User: The target is the symmetrical bis(5'-nucleosyl)-tetraphosphatase from Caloranaerobacter sp. TR13. Where does this 85-residue minibinder sit on it?

Target sequence: MGIDFDGDIQKDSYNLLIHYGQEEVAKHSLKVANEAKKIAKKFGINQESAFIAGCLHDISKVYSDSEKIEVAKVLGIKVLNEEEEVPSLLHQKLSKIMAVEIFRITDEDILSAIECHTTLRNEVKEMDMILFVADKLQWDLNHSEGFRKNVIKGLDISLGQAAFEYVNYMLKNKDNMKVVHPWMLDAYNYLKDRCKCFRL

Starting binder: QKDRLLDFLVSRFRRSMRSRSGTRRERFLDALSEVIKIIRLARGLPGGESEEEEAEREREESARSDEAAQFKLTPEELERWRRRR

In silico complex, binder last:
Amino acid sequence: MGIDFDGDIQKDSYNLLIHYGQEEVAKHSLKVANEAKKIAKKFGINQESAFIAGCLHDISKVYSDSEKIEVAKVLGIKVLNEEEEVPSLLHQKLSKIMAVEIFRITDEDILSAIECHTTLRNEVKEMDMILFVADKLQWDLNHSEGFRKNVIKGLDISLGQAAFEYVNYMLKNKDNMKVVHPWMLDAYNYLKDRCKCFRL
Amino acid sequence: QKDRLLDFLVSRFRRSMRSRSGTRRERFLDALSEVIKIIRLARGLPGGESEEEEAEREREESARSDEAAQFKLTPEELERWRRRR
């Protein structure tokens, strides 16, 4: 075992990503962790839980997209047709398993947020939306006028509105997508009727 | 065949997880490392690539956003498309 863990989740997760040559993912994950903490503070949600979720949300990117399908199947994860077509979509499910097995996370809000951080899903939780929004706002390559302003404005209304703005943007552009993940469609249908429920 | 490889991978993963040596974390990481090595061997990696070339390609792949991976467009085309909206 060439990797030492000392119990500091931020340090340990960063070092694991570095060990596998994923410096940019490690930097991104820390940016998302800090943004998630900031959003959690704004909404009165557990800031440390949000920070941990950010640190771990992309931990499975130590495996390439081409390996994720087989790794998921070995771990007993059901692989959807959409995930076989776009294997990167599996990283959310794999990262949740790694959070449990490597980092001993038992907090169901953290685990739920990680497991759906790319797509959301039906019956979203507050931590799900915090991590989802934090992630979408912090990708350096995602400086897009198509969604960013609307997500930021949505945060002045509610977590649900902010999350909905991104999901709505994606579904308005579905003809340009390789797949529409069924969890994202579920999230869209759930949020369109419930955005107000997550107000400050 | 792919089904035979998966059965083999599952068997090796489970064997490693049943080891009495090491912590569960250590067994999990070792088991996944073994699975990854077998996947790469079955695919003939690094079939004309050095380890450094493979690592660089994987870093570039990981730098793409999840949004870009989901679209039919290249990252550059997607960025131009976003700016026009």

Model: Binder helices 1 and 2 cover a hydrophobic patch around target Val74, Leu75 and Ile102, bordered by glutamates. Helix 3 passes target Ser64, while helix 4 and the following loop reach from target Trp139 to Lys178. All structures and binding effects here are computed, not measured.

User: The first step changes binder glutamate 58 to leucine, alanine 63 to tyrosine and glutamine 70 to leucine. What happens?

Model: In helix 3, Glu58 rests against target Ser64 and Ala63 grazes target Trp139. Gln70, in helix 4, touches target Leu89 and pairs backbones with target Lys178. The variant ranks level with the parent, meaning the best design so far, and is set aside. Leu58 adds target Tyr20, Gln22 and Val62, to no evident net benefit. Binder Tyr63 finds no lasting partner, and Leu70 keeps the glutamine's contacts.

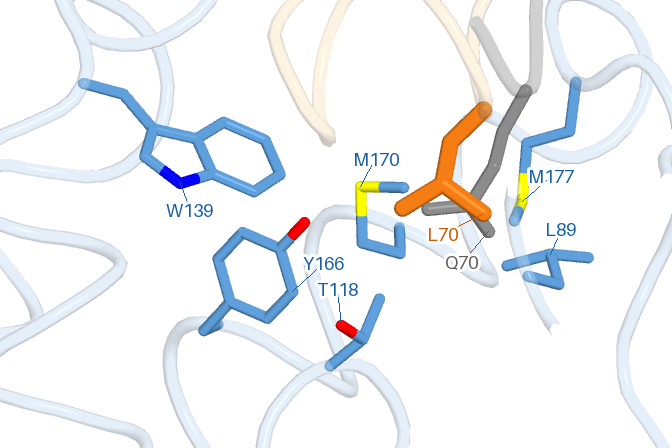
Glutamine 70 (gray) to leucine (orange), with target residues including Leu89, Met170 and Met177 in blue. The close-ups each come from a single predicted structure, whose polar contacts are dashed; a bond that most other predictions lack is treated as absent in the text.

User: What about phenylalanine 13 to histidine, arginine 59 to proline and aspartate 66 to tryptophan?

Model: Phe13, in helix 1, covers target Val74 and Leu75, and Arg59, in helix 3, brushes target Gly21. Asp66, in helix 4, bonds with target Lys61, His91 and Thr118. This variant scores far below the parent and cannot be placed reliably. Lost hydrophobicity, a helix-breaking proline or bulk in a polar pocket could each be responsible.

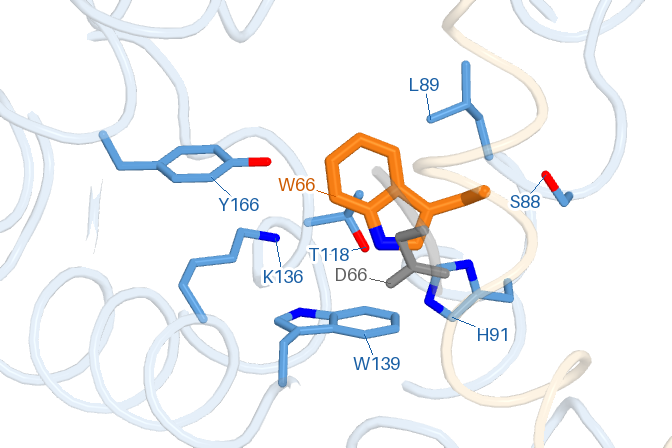
Aspartate 66 to tryptophan, with target His91, Thr118 and Trp139.

User: And alanine 69 to isoleucine?

Model: Ala69, in helix 4, hydrogen-bonds to target Lys178 through its backbone. The mutation is predicted to boost binding and is carried forward. Ile69 keeps that bond and reaches target Ser88, probably filling space alanine leaves empty. Binder Arg64 gains a bond to that serine and binder Ser62 engages target Lys61, while binder Asp66 loses its bonds to target Lys61 and Thr118.

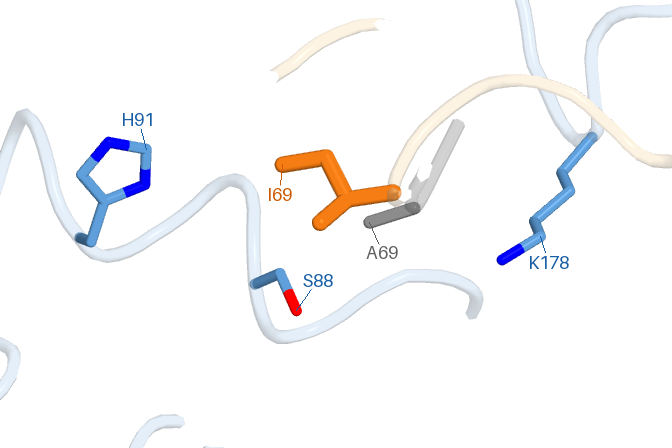
Alanine 69 to isoleucine, with target Ser88, His91 and Lys178.

User: How do serine 19 to glutamate, arginine 59 to alanine and leucine 73 to methionine fare?

Model: Ser19, in a loop, has no stable partner, and Arg59 skims target Gly21 and Gln22. Leu73, after helix 4, meets target Asn176 with both side chain and backbone. The ranking hardly moves, so the parent stays. Met73 keeps only the backbone bond, while Glu19 and Ala59 remain peripheral, which may explain the tolerance.

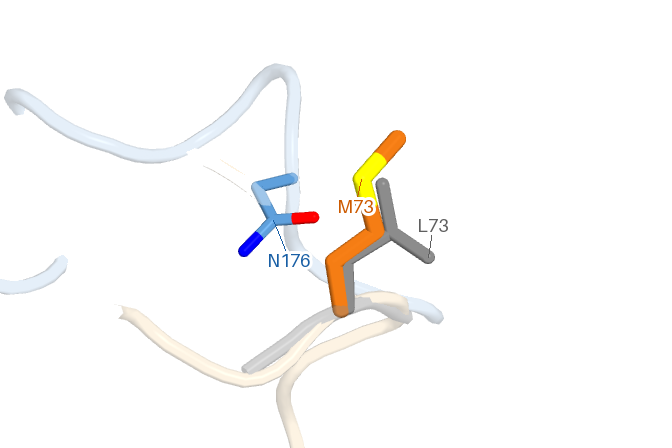
Leucine 73 to methionine, beside target Asn176.

User: What comes of arginine 43 to aspartate, alanine 63 to aspartate and aspartate 66 to methionine?

Model: Arg43, in helix 2, bonds to the backbone of target Ser66, and Ala63 lightly touches target Glu24 and Trp139. Asp66 now forms a salt bridge with target Lys136. The combination underperforms in silico. The binder shifts, neither new aspartate holds a contact, and Met66 lies against target Trp139. The lost bridge or added negative charge near target glutamates may be the cost.

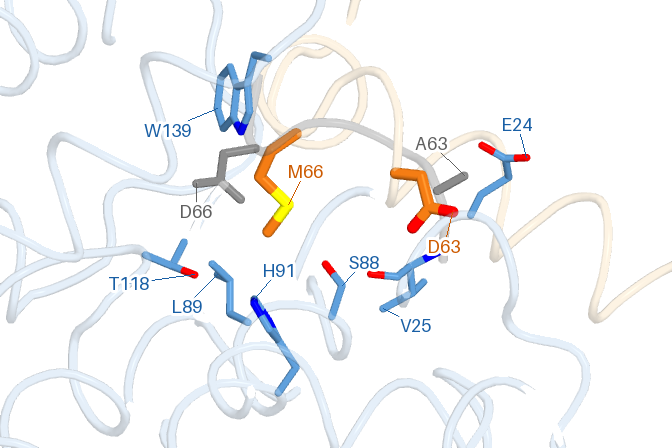
Aspartate 66 to methionine and alanine 63 to aspartate, with target Glu24, His91 and Trp139.

User: What does arginine 24 to phenylalanine do?

Model: Arg24, in helix 2, makes a salt bridge to target Glu101. The variant scores alongside the parent and is not kept. Phe24 leans on the same glutamate, suggesting the charge pair is replaceable.

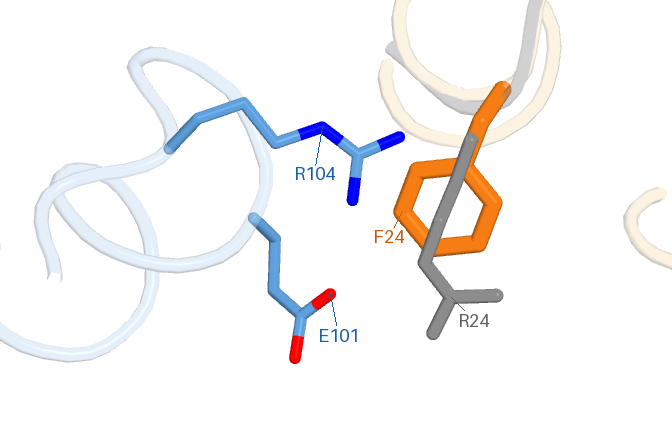
Arginine 24 to phenylalanine, with target Glu101 and Arg104.

User: And leucine 9 to methionine?

Model: Leu9, in helix 1, touches target Glu70 and Val74. Predicted binding is essentially unchanged, and leucine stays. Met9 retains only the valine, perhaps the contact that matters more to a hydrophobic side chain.

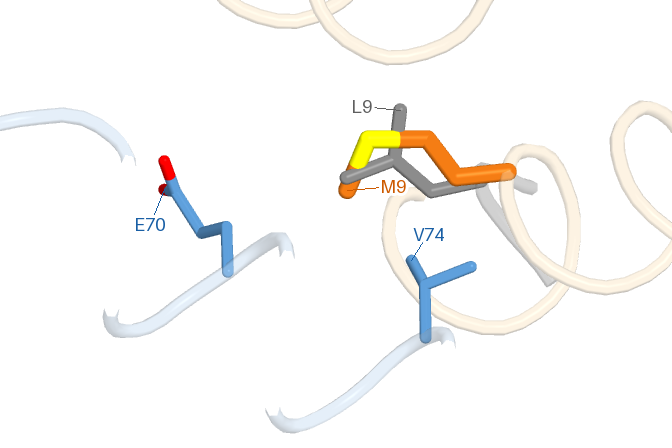
Leucine 9 to methionine, with target Glu70 and Val74.

User: How about leucine 73 to tyrosine?

Model: Leu73 lies against target Asn176 and bonds to it through its backbone. This step ties with the parent, which stands. Tyr73 preserves both interactions, so the ring appears to add little.

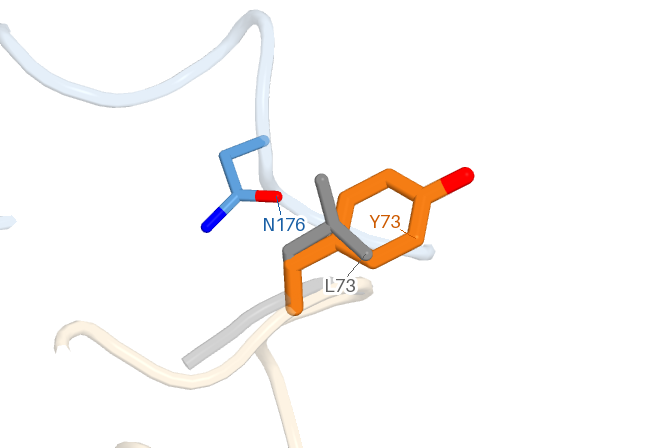
Leucine 73 to tyrosine, beside target Asn176.

User: What follows from leucine 9 to isoleucine, phenylalanine 13 to leucine and aspartate 66 to glutamate?

Model: Leu9 and Phe13 together cover target Glu70, Val74 and Leu75, while Asp66 pairs with target Lys136. The variant ranks far worse, with no trustworthy placement to read contacts from. Each mutation preserves chemical class, so shape or length probably matters at one or more of these positions.

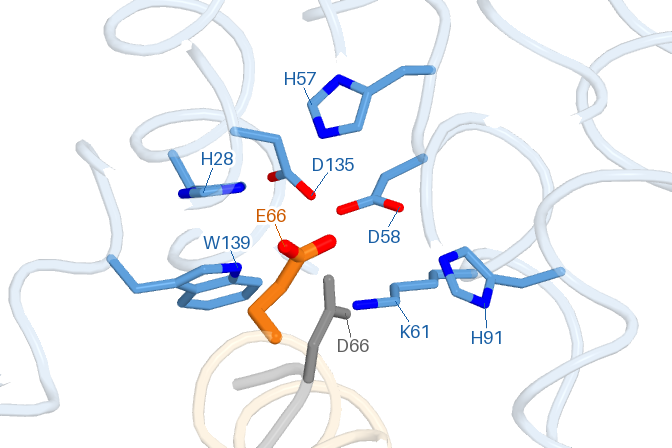
Aspartate 66 to glutamate, overlaid on the parent's pose, with target Lys61, His91 and Asp135.

User: And leucine 73 to valine?

Model: Leu73 again starts with side-chain and backbone contact to target Asn176. Valine scores about the same and is not adopted. It keeps the backbone bond, as methionine and tyrosine do, which likely explains this position's indifference.

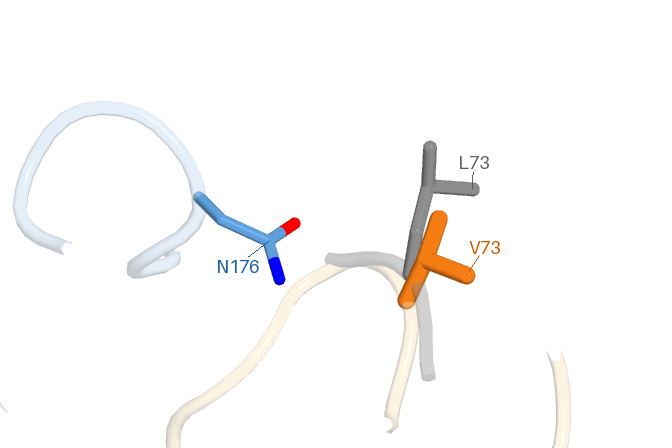
Leucine 73 to valine, beside target Asn176.

User: What about arginine 43 to threonine?

Model: Arg43 reaches the backbone of target Ser66. The mutation leaves the ranking much as it is, and the parent remains. Thr43 has no persistent contact, so that hydrogen bond seems dispensable.

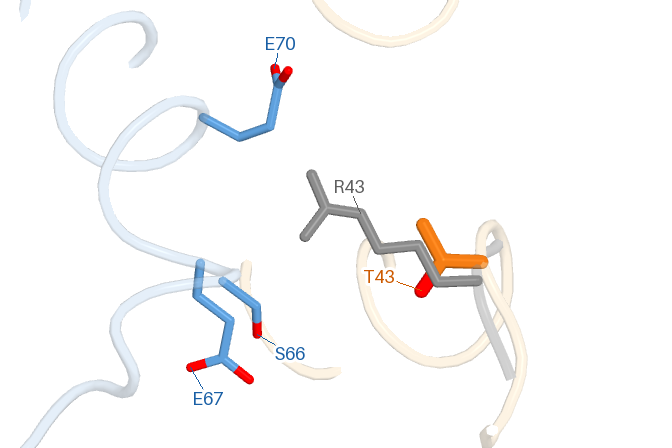
Arginine 43 to threonine, with target Ser66, Glu67 and Glu70.

User: And arginine 40 to leucine?

Model: Arg40, in helix 2, forms a salt bridge with target Glu67. Replacing it is predicted to diminish binding. Leu40 scarcely reaches the glutamate, and binder Arg64 loses its links to target Asp65 and Ser88. This acidic spot likely favors a positive partner.

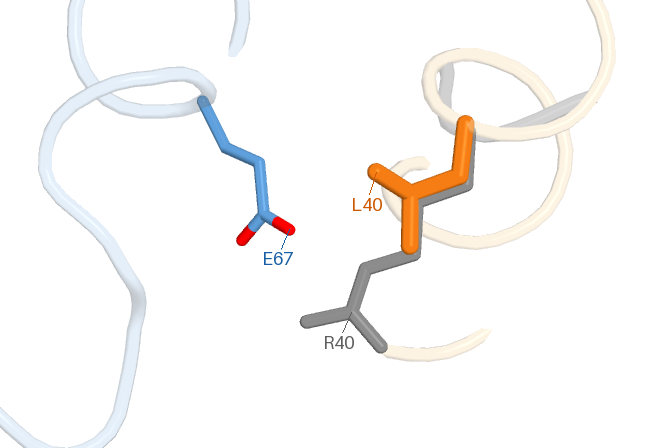
Arginine 40 to leucine, beside target Glu67.

User: How do isoleucine 36 to valine, arginine 43 to lysine and glutamate 58 to leucine compare?

Model: Ile36, in helix 2, sits against target Tyr63 and Glu67. Arg43 bonds to target Ser66, and Glu58 touches target Ser64. Together the mutations outperform the parent in silico, and all are carried forward. Those contacts persist, and Lys43 adds a salt bridge to target Glu70. That bridge, or less negative charge near an acidic surface, may help, but no mutation is isolated, and Leu58 also appears in the neutral first step.

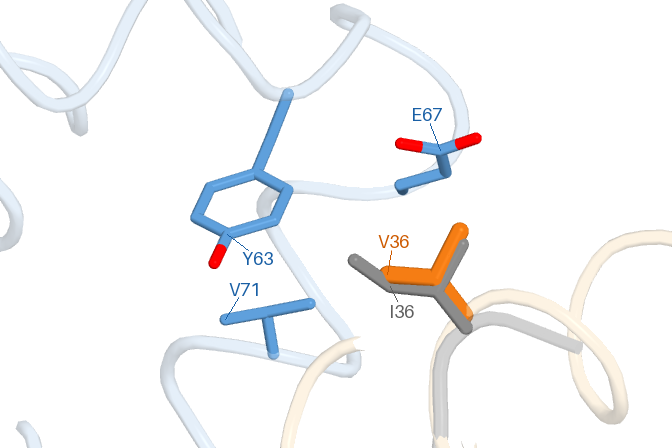
Isoleucine 36 to valine, with target Tyr63, Glu67 and Val71.

User: What about serine 33 to aspartate, alanine 63 to tyrosine and glutamine 70 to leucine?

Model: Ser33, in helix 2, grazes target Met1 and Tyr20, and Ala63 skims target Trp139. Gln70 contacts target Leu89, Met170, Met177 and Lys178. This variant ranks lower than the new parent. Yet Asp33 hydrogen-bonds to target Tyr20, binder Tyr63 meets target Glu24 and Trp139, and Leu70 keeps the glutamine's partners. The contacts do not explain the drop.

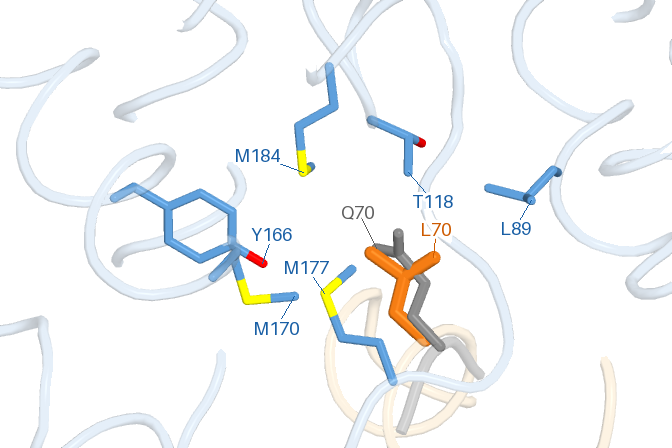
Glutamine 70 to leucine, with target Leu89, Met170 and Met177.

User: What does phenylalanine 13 to leucine do alone?

Model: Phe13 spans target Val74 and Leu75. The mutant scores below the parent. Leu13 reaches only the valine, while binder Leu9 loses target Glu70 and binder Ile39 loses target Glu67. The larger ring probably fills the patch and helps seat both helices.

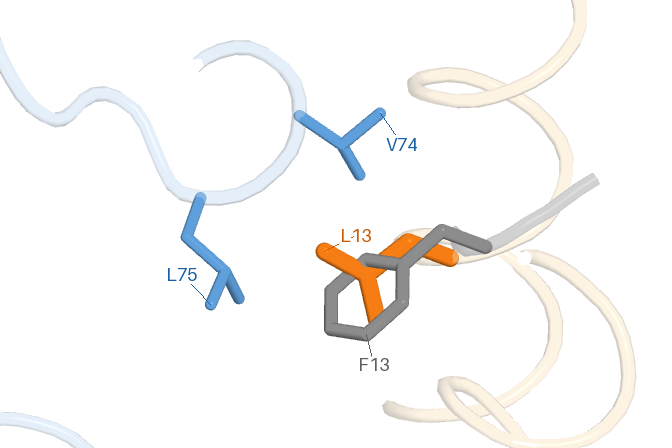
Phenylalanine 13 to leucine, with target Val74 and Leu75.

User: And binder alanine 63 to tyrosine, glutamate 67 to methionine and lysine 72 to glycine?

Model: Ala63 brushes target Trp139. Binder Glu67, in helix 4, touches target Phe147 and hydrogen-bonds to target Tyr166. Lys72, in the following loop, runs along target Asp175 through Lys178. The set ranks worse. The binder repositions, with its Tyr63 bonding to target His143 and its Met67 meeting target Trp139 and His143. Gly72 loses the lysine's hydrogen bonds. A looser loop or the lost glutamate bond could be responsible.

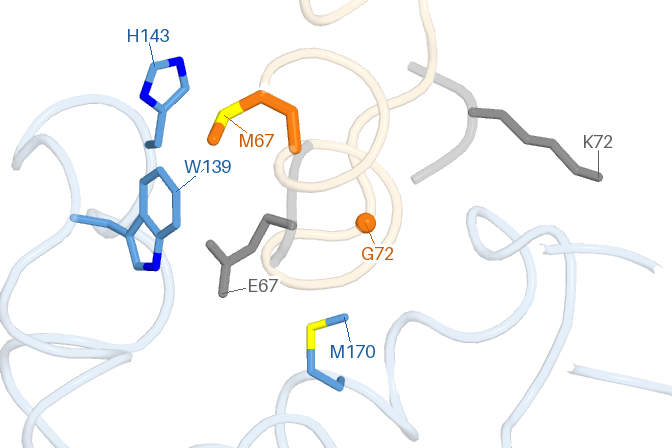
Glutamate 67 to methionine and lysine 72 to glycine, with the parent overlaid on the new pose beside target Trp139, His143 and Met170.

User: What happens with phenylalanine 13 to leucine, arginine 40 to isoleucine and leucine 58 to valine?

Model: Phe13 covers target Val74 and Leu75, Arg40 pairs with target Glu67, and Leu58 touches target Ser64. The variant underperforms by a wide margin in silico. Leu13 loses target Leu75, Ile40 touches the glutamate without a salt bridge, and Val58 keeps the serine. Helix 1 also rearranges its contacts. The penalties seen separately at positions 13 and 40 plausibly accumulate, though the valine's share is unknown.

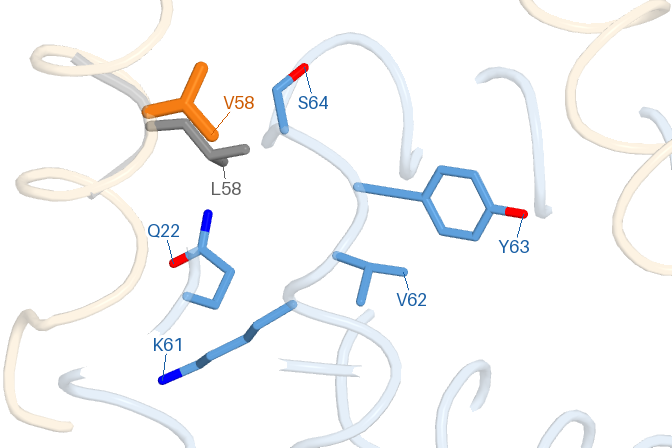
Leucine 58 to valine, with target Gln22, Val62 and Ser64.

User: Which design ranks highest overall?

Model: The one combining alanine 69 to isoleucine, isoleucine 36 to valine, arginine 43 to lysine and glutamate 58 to leucine. It scores above the start, with a confidently predicted interface.

Final binder: QKDRLLDFLVSRFRRSMRSRSGTRRERFLDALSEVVKIIRLAKGLPGGESEEEEAERLREESARSDEAIQFKLTPEELERWRRRR

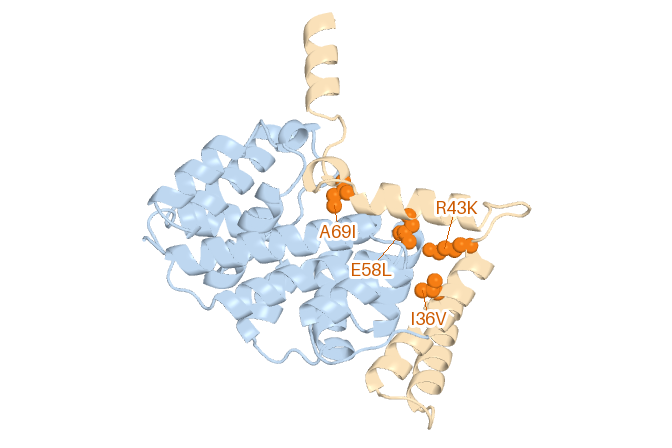
The final complex, with the target pale blue, the binder pale orange and the mutated side chains as orange spheres.

User: What does this target want from a binder?

Model: The predictions favor hydrophobic cover over target Val74, Leu75 and Ile102, from binder Phe13 alongside the untested Phe28, Leu29 and Leu32. They favor a positive side chain at binder position 40, facing target Glu67, and isoleucine over alanine at 69, against target Ser88. Binder Val36, Lys43 and Leu58 are supported only as a group.

Binder residues 69 to 73 make backbone bonds to target Asn176 and Lys178 that look worth preserving, although the side chain at 73 can vary. The predictions discourage shrinking Phe13 or making position 40 hydrophobic. Replacing binder Asp66 or Glu67, or introducing proline at 59 or glycine at 72, also looks risky, but that evidence comes only from combined mutations.